# Reshaping a nanobody against a MoaD/ThiS family protein

The target is a MoaD/ThiS family protein from the Terrabacteria group. Its site combines an exposed strand with a neighbouring helix and nearby loops.

Target: MADVHLPSTLRPLFPDLPRQLELEAGTVEEAIAQLDERWPGLKDRLCEPGPALRRHINVYVDRERAELDAPLSKSSRVDVIAAISGGCQEPSRHVARAPRAR

Starting nanobody: EVQLVESGGGLVQPGRSLTLSCAASGFTVNDRAMTWYRQAPGKQRELVAFINRRMIGYADSVKGRFTISRDNAKNSIYLQMNSLRPEDTALYYCAAYELGGPYTEAAVSYWGQGTQVTVSS

In silico complex, binder last:
């Protein structure tokens, strides 16, 4: 099963949601759909219509930036990370040099 | 007729391990979401671990210590409980959910009678 790590910002909205889950899914999108089935409304907090990830939501599969169609395997680690809002984004601490090379 | 029969409870010292079993009859365990619940004296029943075909989740208090598993050949689910603590003392219930709904206690269709786990120094 893939090891899925969820952002702590979901906990106030879904009080019984573990930060860490094991789930079997073929893609990131399928993983989010399975979580939404158990915790209705969770997909809406991670995605916009389309579907696409919301702008402040970043997903990493085995530490590589990923989108909803990214494939998952039984050994995948999925990190769902929410940017902390308030006009100050955290990307300059971690990746300011790399993202500018797009 | 559906039956869920828990076993494997007992008295153990802190830091030790136990394996709980839940044998099902009247349905196939792979076809339903299933949960271990527990209830300590004077407390409300709480979810410990859940399993369906594609997901396993744990209460935060047991994550990393407890492991839920399924054996389709024996039509059973298990709870491996490691590093037991006195606060794990409770009556442990096996439960199976209705198909297709959210996984809440109110959506449980079948309950076992429970197996007692006592962790005492």
């Amino acid at each position: 099963m893939a090891d899925v790590h969820l952002p702590s910002t979901l906990r106030p909205l879904f009080p019984d949601l573990p930060r860490q889950l094991e789930l079997e899914a073929g893609t990131v999108e399928e993983a989010i759909a399975q979580l939404d089935e158990r915790w209705p409304g969770l997909k809406d907090r991670l995605c916009e219509p389309g579907p696409a990830l919301r702008r402040h939501i970043n997903v990493y599969v085995d530490r590589e930036r990923a989108e909803l169609d990214a494939p998952l395997s039984k050994s995948s680690r999925v990190d769902v990370i929410a940017a902390i809002s308030g006009g100050c984004q955290e990307p300059s601490r971690h990746v300011a040099r790399a993202p500018r090379a797009r | 007729e559906v039956q869920l029969v828990e076993s494997g409870g007992g008295l153990v010292q802190p830091g030790r391990s136990l394996t709980l079993s839940c044998a099902a009859s009247g349905f196939t365990v792979n076809d339903r979401a299933m949960t271990w619940y527990r209830q300590a004296p004077g407390k409300q029943r709480e979810l410990v671990a859940f399993i369906n075909r594609r997901m396993i989740g744990y209460a935060d208090s047991v994550k990393g210590r407890f492991t839920i598993s399924r054996d389709n050949a024996k039509n059973s689910i298990y709870l491996q409980m490691n590093s037991l603590r006195p606060e794990d003392t409770a009556l442990y219930y096996c439960a199976a959910y209705e198909l297709g709904g959210p996984y809440t206690e109110a959506a449980v269709s079948y309950w076992g009678q429970g197996t007692q786990v006592t962790v005492s120094s």

Every structure and outcome here is computed, with nothing measured at the bench. Numbering is sequential along each chain rather than by antibody convention. All changes are in the binder, and each mutant is built from and compared with the reference, the best design so far.

## CDR2 between strand and helix

Binder R53 grazes target M1 and E24. R54 pairs backbones with target E24, salt-bridges E30 and touches Q34, while M55 rests against target L23, Q34, L35 and W39. Is R53N/R54M/M55N a gain, a loss or a wash?

Prediction: A large loss. The mutant cannot be placed reliably. Putting polar asparagine in a largely hydrophobic patch may contribute, but the changes are not separated.

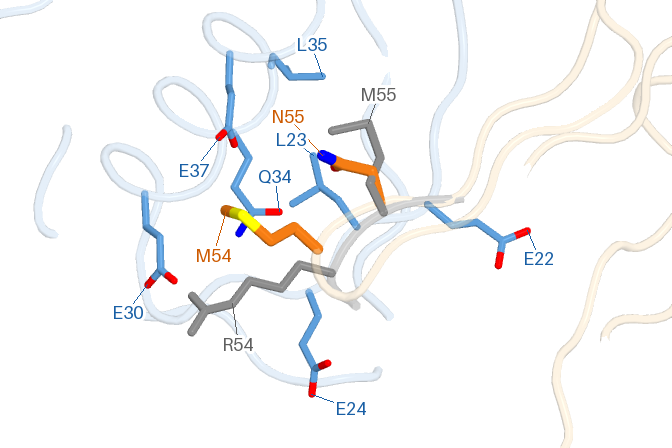
M55N and R54M laid onto the reference pose near target L23, E24, E30 and Q34, with old side chains gray, new ones orange and target residues blue. Each close-up shows one of several predicted models, with close polar atoms joined by dashes; the text goes by what most predictions agree on, which may be fewer bonds.

R54W alone replaces the arginine that pairs with target E30. What is the binding outcome?

Prediction: Severely impaired binding. No dependable pose emerges. The charge is gone, and the rigid indole may also be too bulky here.

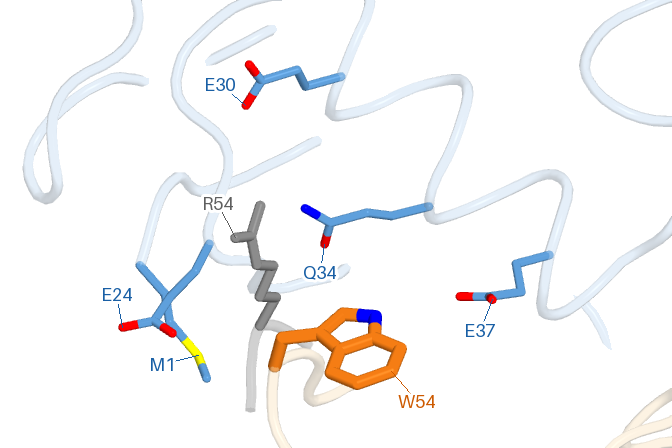
R54W with target E24, E30 and Q34.

Binder N52 has no steady contact with the target. Will N52D bind worse?

Prediction: No, far better, and it becomes the reference. D52 forms a salt bridge with target R38, and the backbones of binder G101 and Y103 gain hydrogen bonds to that residue. The carboxylate probably holds the arginine where CDR3 can engage it too.

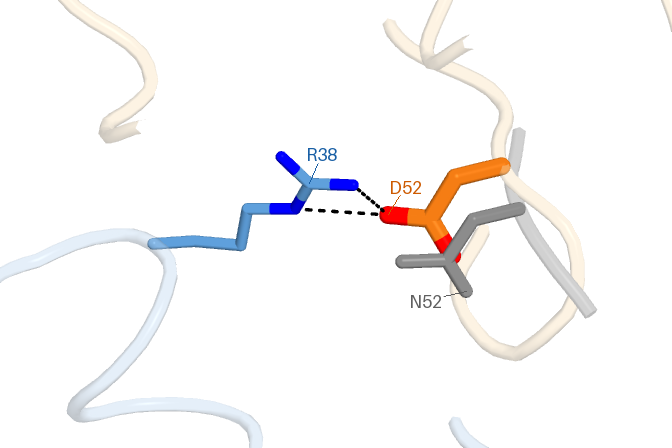
N52D with target R38.

## CDR3 at the end of the helix

Binder R53 grazes target M1 and E24, G100 skims target E37 and R38, and P102 leans on target P40. Does R53S/G100T/P102G send binding up, down or leave it flat?

Prediction: Flat, so the reference stays. S53 and G102 make only glancing contacts, and T100 has no steady one. Binder G101 loses its hydrogen bond, perhaps offset by M55 settling against target L21 and W39.

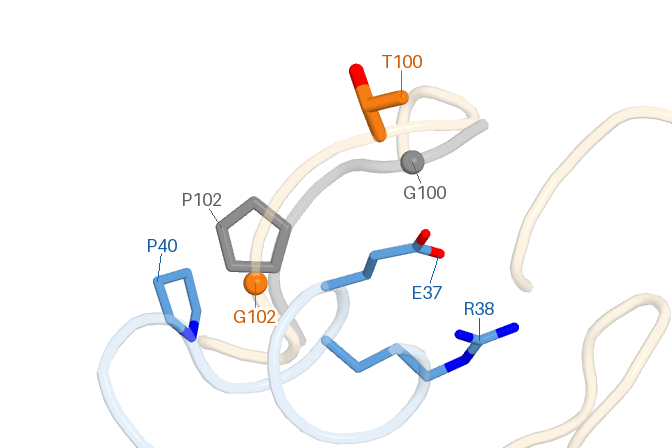
P102G and G100T with target E37, R38 and P40.

Binder Y103 pairs backbones with target R38 and lies against R38 and W39. Does Y103H strengthen, weaken or preserve binding?

Prediction: Preserves it, and the reference is unchanged. H103 keeps those contacts and adds a backbone hydrogen bond to target W39. A smaller ring apparently serves as well.

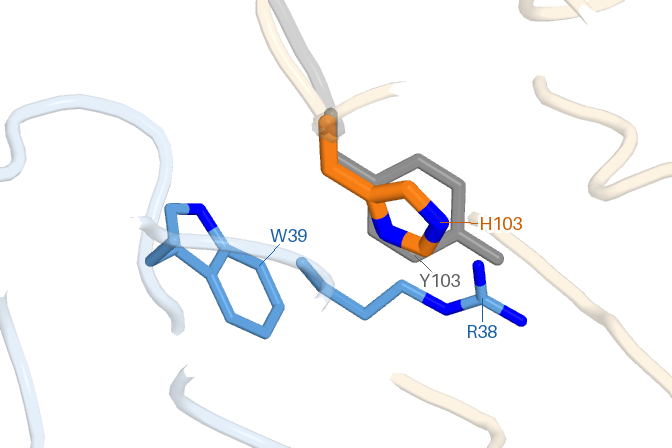
Y103H with target R38 and W39.

Binder L99 has no steady contact, P102 meets target P40, and Y103 meets target R38 and W39. Is L99F/P102N/Y103N a gain, a loss or a wash?

Prediction: A loss. The changed positions keep their contacts, although binder D60 loses a hydrogen bond to the backbone of target R19. Giving up proline's rigidity or the aromatic ring at 103 might matter, but no single cause is clear.

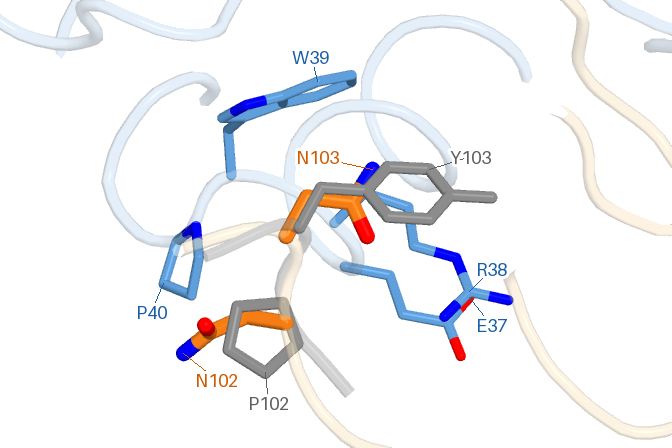
Y103N and P102N with target R38, W39 and P40.

The backbone of binder G101 hydrogen-bonds to target R38. How would you characterise binding after G101P?

Prediction: Greatly impaired. P101 presses against target R38 without the hydrogen bond, and binder L47, F50 and D60 lose packing against target D16, L21 and R19, respectively. Proline lacks an amide hydrogen and restricts the backbone, so it may distort the loop and shift the binder.

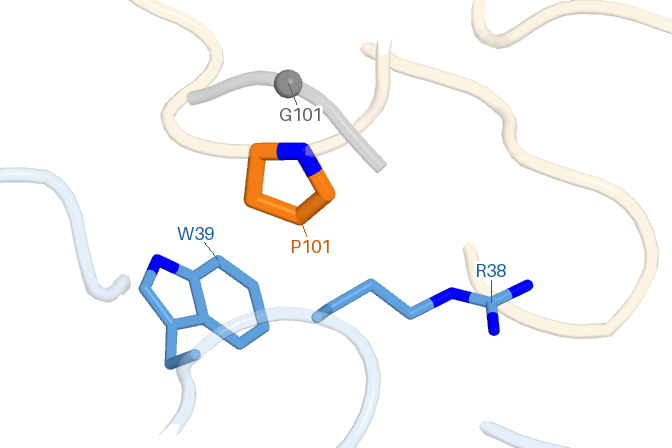
G101P with target R38 and W39, the old binder laid onto the new pose.

## The face shared by the CDRs

Binder F50 sits against target P18, L21 and W39, D52 pairs with target R38, and M55 contacts target Q34, L35 and R38. Will F50V/D52W/M55Q bind worse?

Prediction: Yes, far worse. No trustworthy arrangement is found. Shrinking one hydrophobic side chain, making another polar and replacing the acid with a bulky ring probably dismantle the centre together.

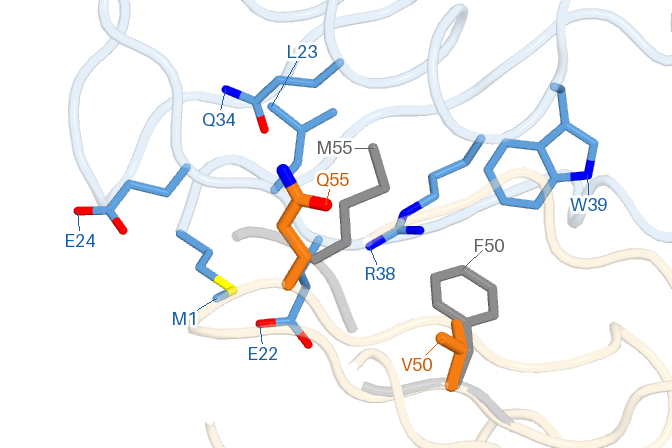
M55Q and F50V laid onto the reference pose near target L23, Q34, R38 and W39.

Binder G100 only brushes target E37 and R38. Up, down or flat: how does G100Q affect binding?

Prediction: Down. Q100 gains a hydrogen bond to target E37, but binder G101 loses its bond to target R38, and binder L47 and F50 lose some packing. Threonine was tolerated here alongside other changes, so the longer glutamine may pull the loop out of place.

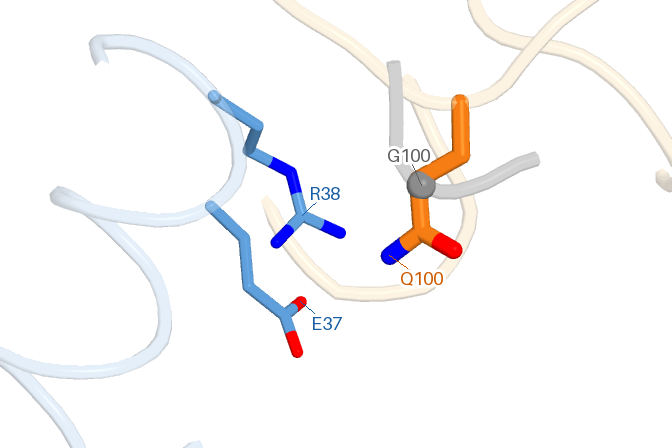
G100Q with target E37 and R38.

Binder R53 makes slight contact with target M1 and E24. Is R53V likely to strengthen, weaken or preserve binding?

Prediction: Preserves it, and the reference stands. V53 grazes the same residues, suggesting a peripheral position. The salt bridge from binder D52 disappears in this model, and the contacts do not explain why that costs nothing.

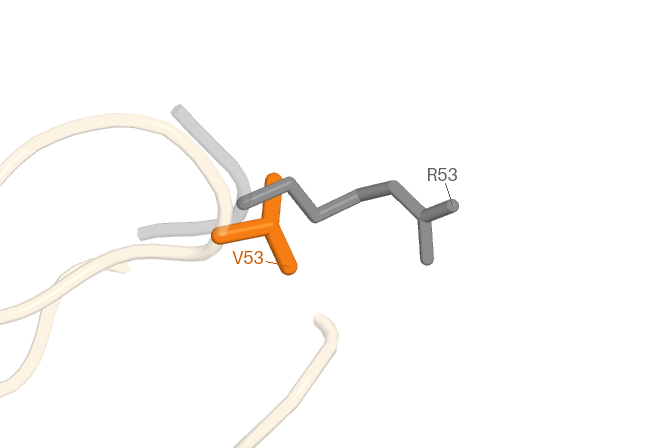
R53V, with no target residue close enough to draw.

Binder A33 grazes target R38, G101 hydrogen-bonds to it, and binder A107 has no steady contact. Is A33N/G101A/A107S a gain, a loss or a wash?

Prediction: A gain, and all three changes enter the reference. N33 and S107 have no steady contacts, and A101 only brushes target R38. Elsewhere, binder M55 adds packing against target L21 and W39, and binder D60 salt-bridges target R19. The benefit seems indirect and cannot be assigned to one change.

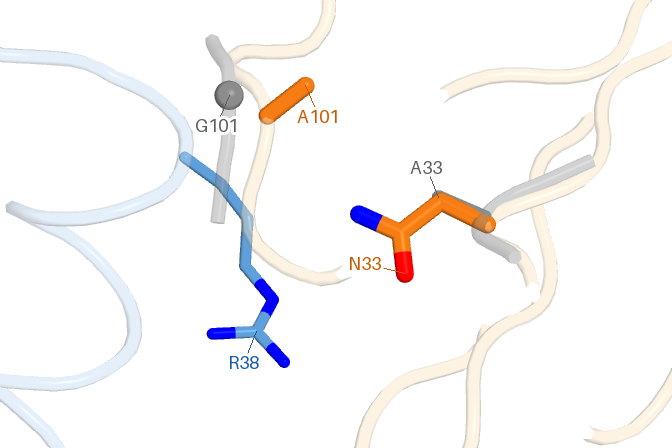
G101A and A33N with target R38.

Binder D52 forms a salt bridge with target R38 in this reference. What is the binding outcome of D52S?

Prediction: Sharply impaired binding. S52 makes no steady contact, and a new hydrogen bond from binder N33 to target R38 does not compensate. Neutral serine, like the original asparagine, probably lacks the charge this spot favors.

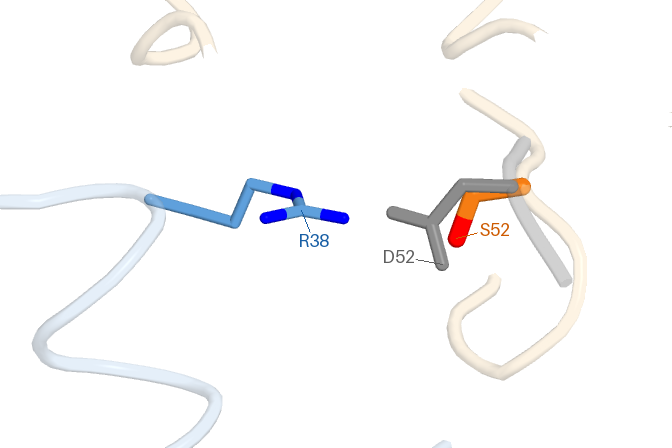
D52S with target R38.

## Along the strand and around the helix

Binder Y58 lightly touches target P18 and Q20. Will Y58S bind worse?

Prediction: No, better, making this the new reference. S58 remains peripheral, but binder I56 now lies against target E22, D60 meets target P18, and K63 hydrogen-bonds to the backbone of target Q20. Although D60 loses its salt bridge to target R19, removing the ring may let this stretch sit closer.

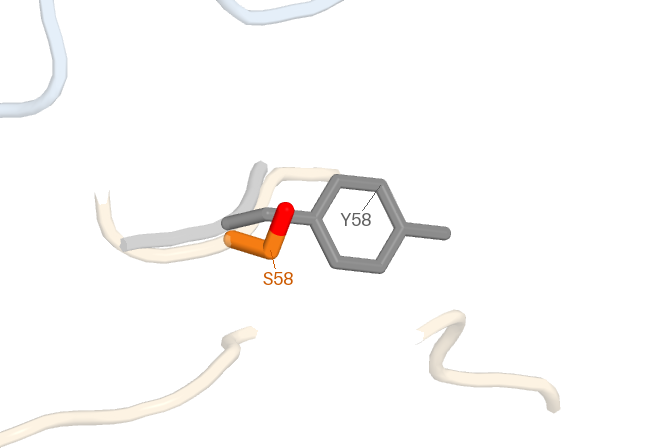
Y58S, with no target residue near enough to show.

Binder A101 now just grazes target E37. Up, down or flat: what does the reversion A101G do to binding?

Prediction: Flat, so alanine stays. G101 brushes target E37 and R38 without regaining its hydrogen bond. Either small residue appears to fit.

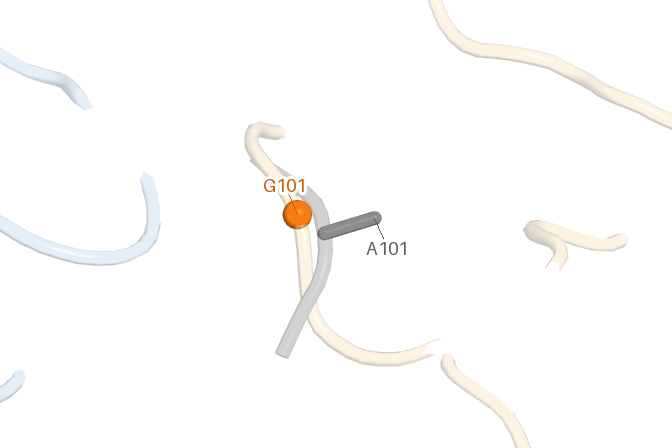
A101G, with no target residue within drawing range.

D52E lengthens the acidic side chain paired with target R38. Does it strengthen, weaken or preserve binding?

Prediction: Weakens it. The salt bridge survives, but binder R54, M55 and P102 lose packing against target Q34, L21 and R38, respectively. The extra methylene probably nudges the surrounding surfaces apart.

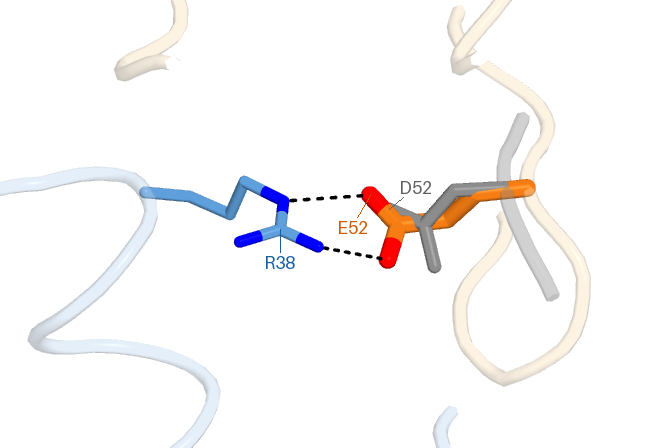
D52E with target R38.

Binder R54 pairs backbones with target E24, salt-bridges E30 and touches Q34. Is R54N a gain, a loss or a wash?

Prediction: A wash, so arginine stays. N54 keeps the backbone bond and the contact with target Q34 but loses the salt bridge. This suggests that tryptophan's problem was shape rather than missing charge.

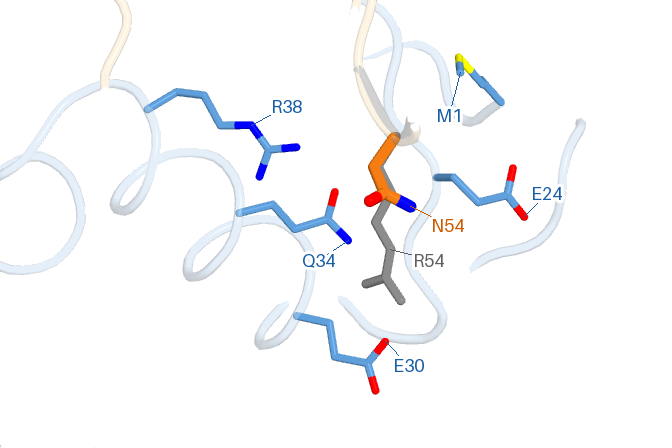
R54N with target E24, E30 and Q34.

## The whole interface

The best design carries A33N/N52D/Y58S/G101A/A107S. It is predicted to bind far better than the start, with a confidently modelled interface.

Best design: EVQLVESGGGLVQPGRSLTLSCAASGFTVNDRNMTWYRQAPGKQRELVAFIDRRMIGSADSVKGRFTISRDNAKNSIYLQMNSLRPEDTALYYCAAYELGAPYTEASVSYWGQGTQVTVSS

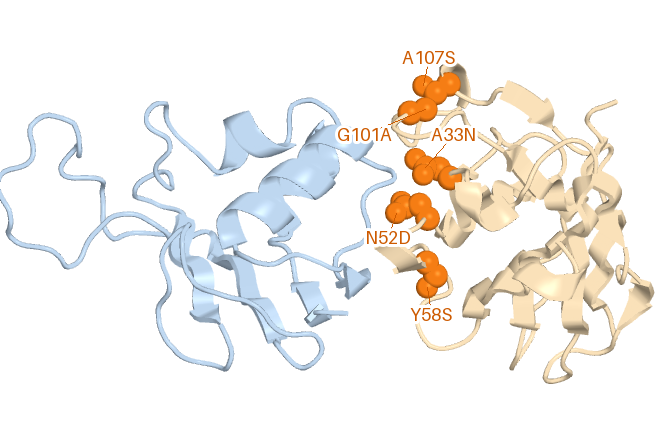
The final complex, with the target pale blue, the binder pale orange and side chains that differ from the start as orange spheres.

The predictions favor aspartate at binder position 52, where both charge and length appear to suit target R38. Beside it, hydrophobic F50 and M55 cover the patch around target L21 and W39, though neither was changed alone. Binder positions 54, 56 and 103 pair backbones with target E24, E22 and R38, with asparagine tolerated at 54 and histidine at 103. Framework D60 and K63 extend the interface to target R11, R19 and Q20, apparently helped by a small serine at 58.

Binder position 53 is permissive, while 101 suits glycine or alanine. The predictions argue against a neutral or longer residue at 52, tryptophan at 54, glutamine at 100 and proline at 101.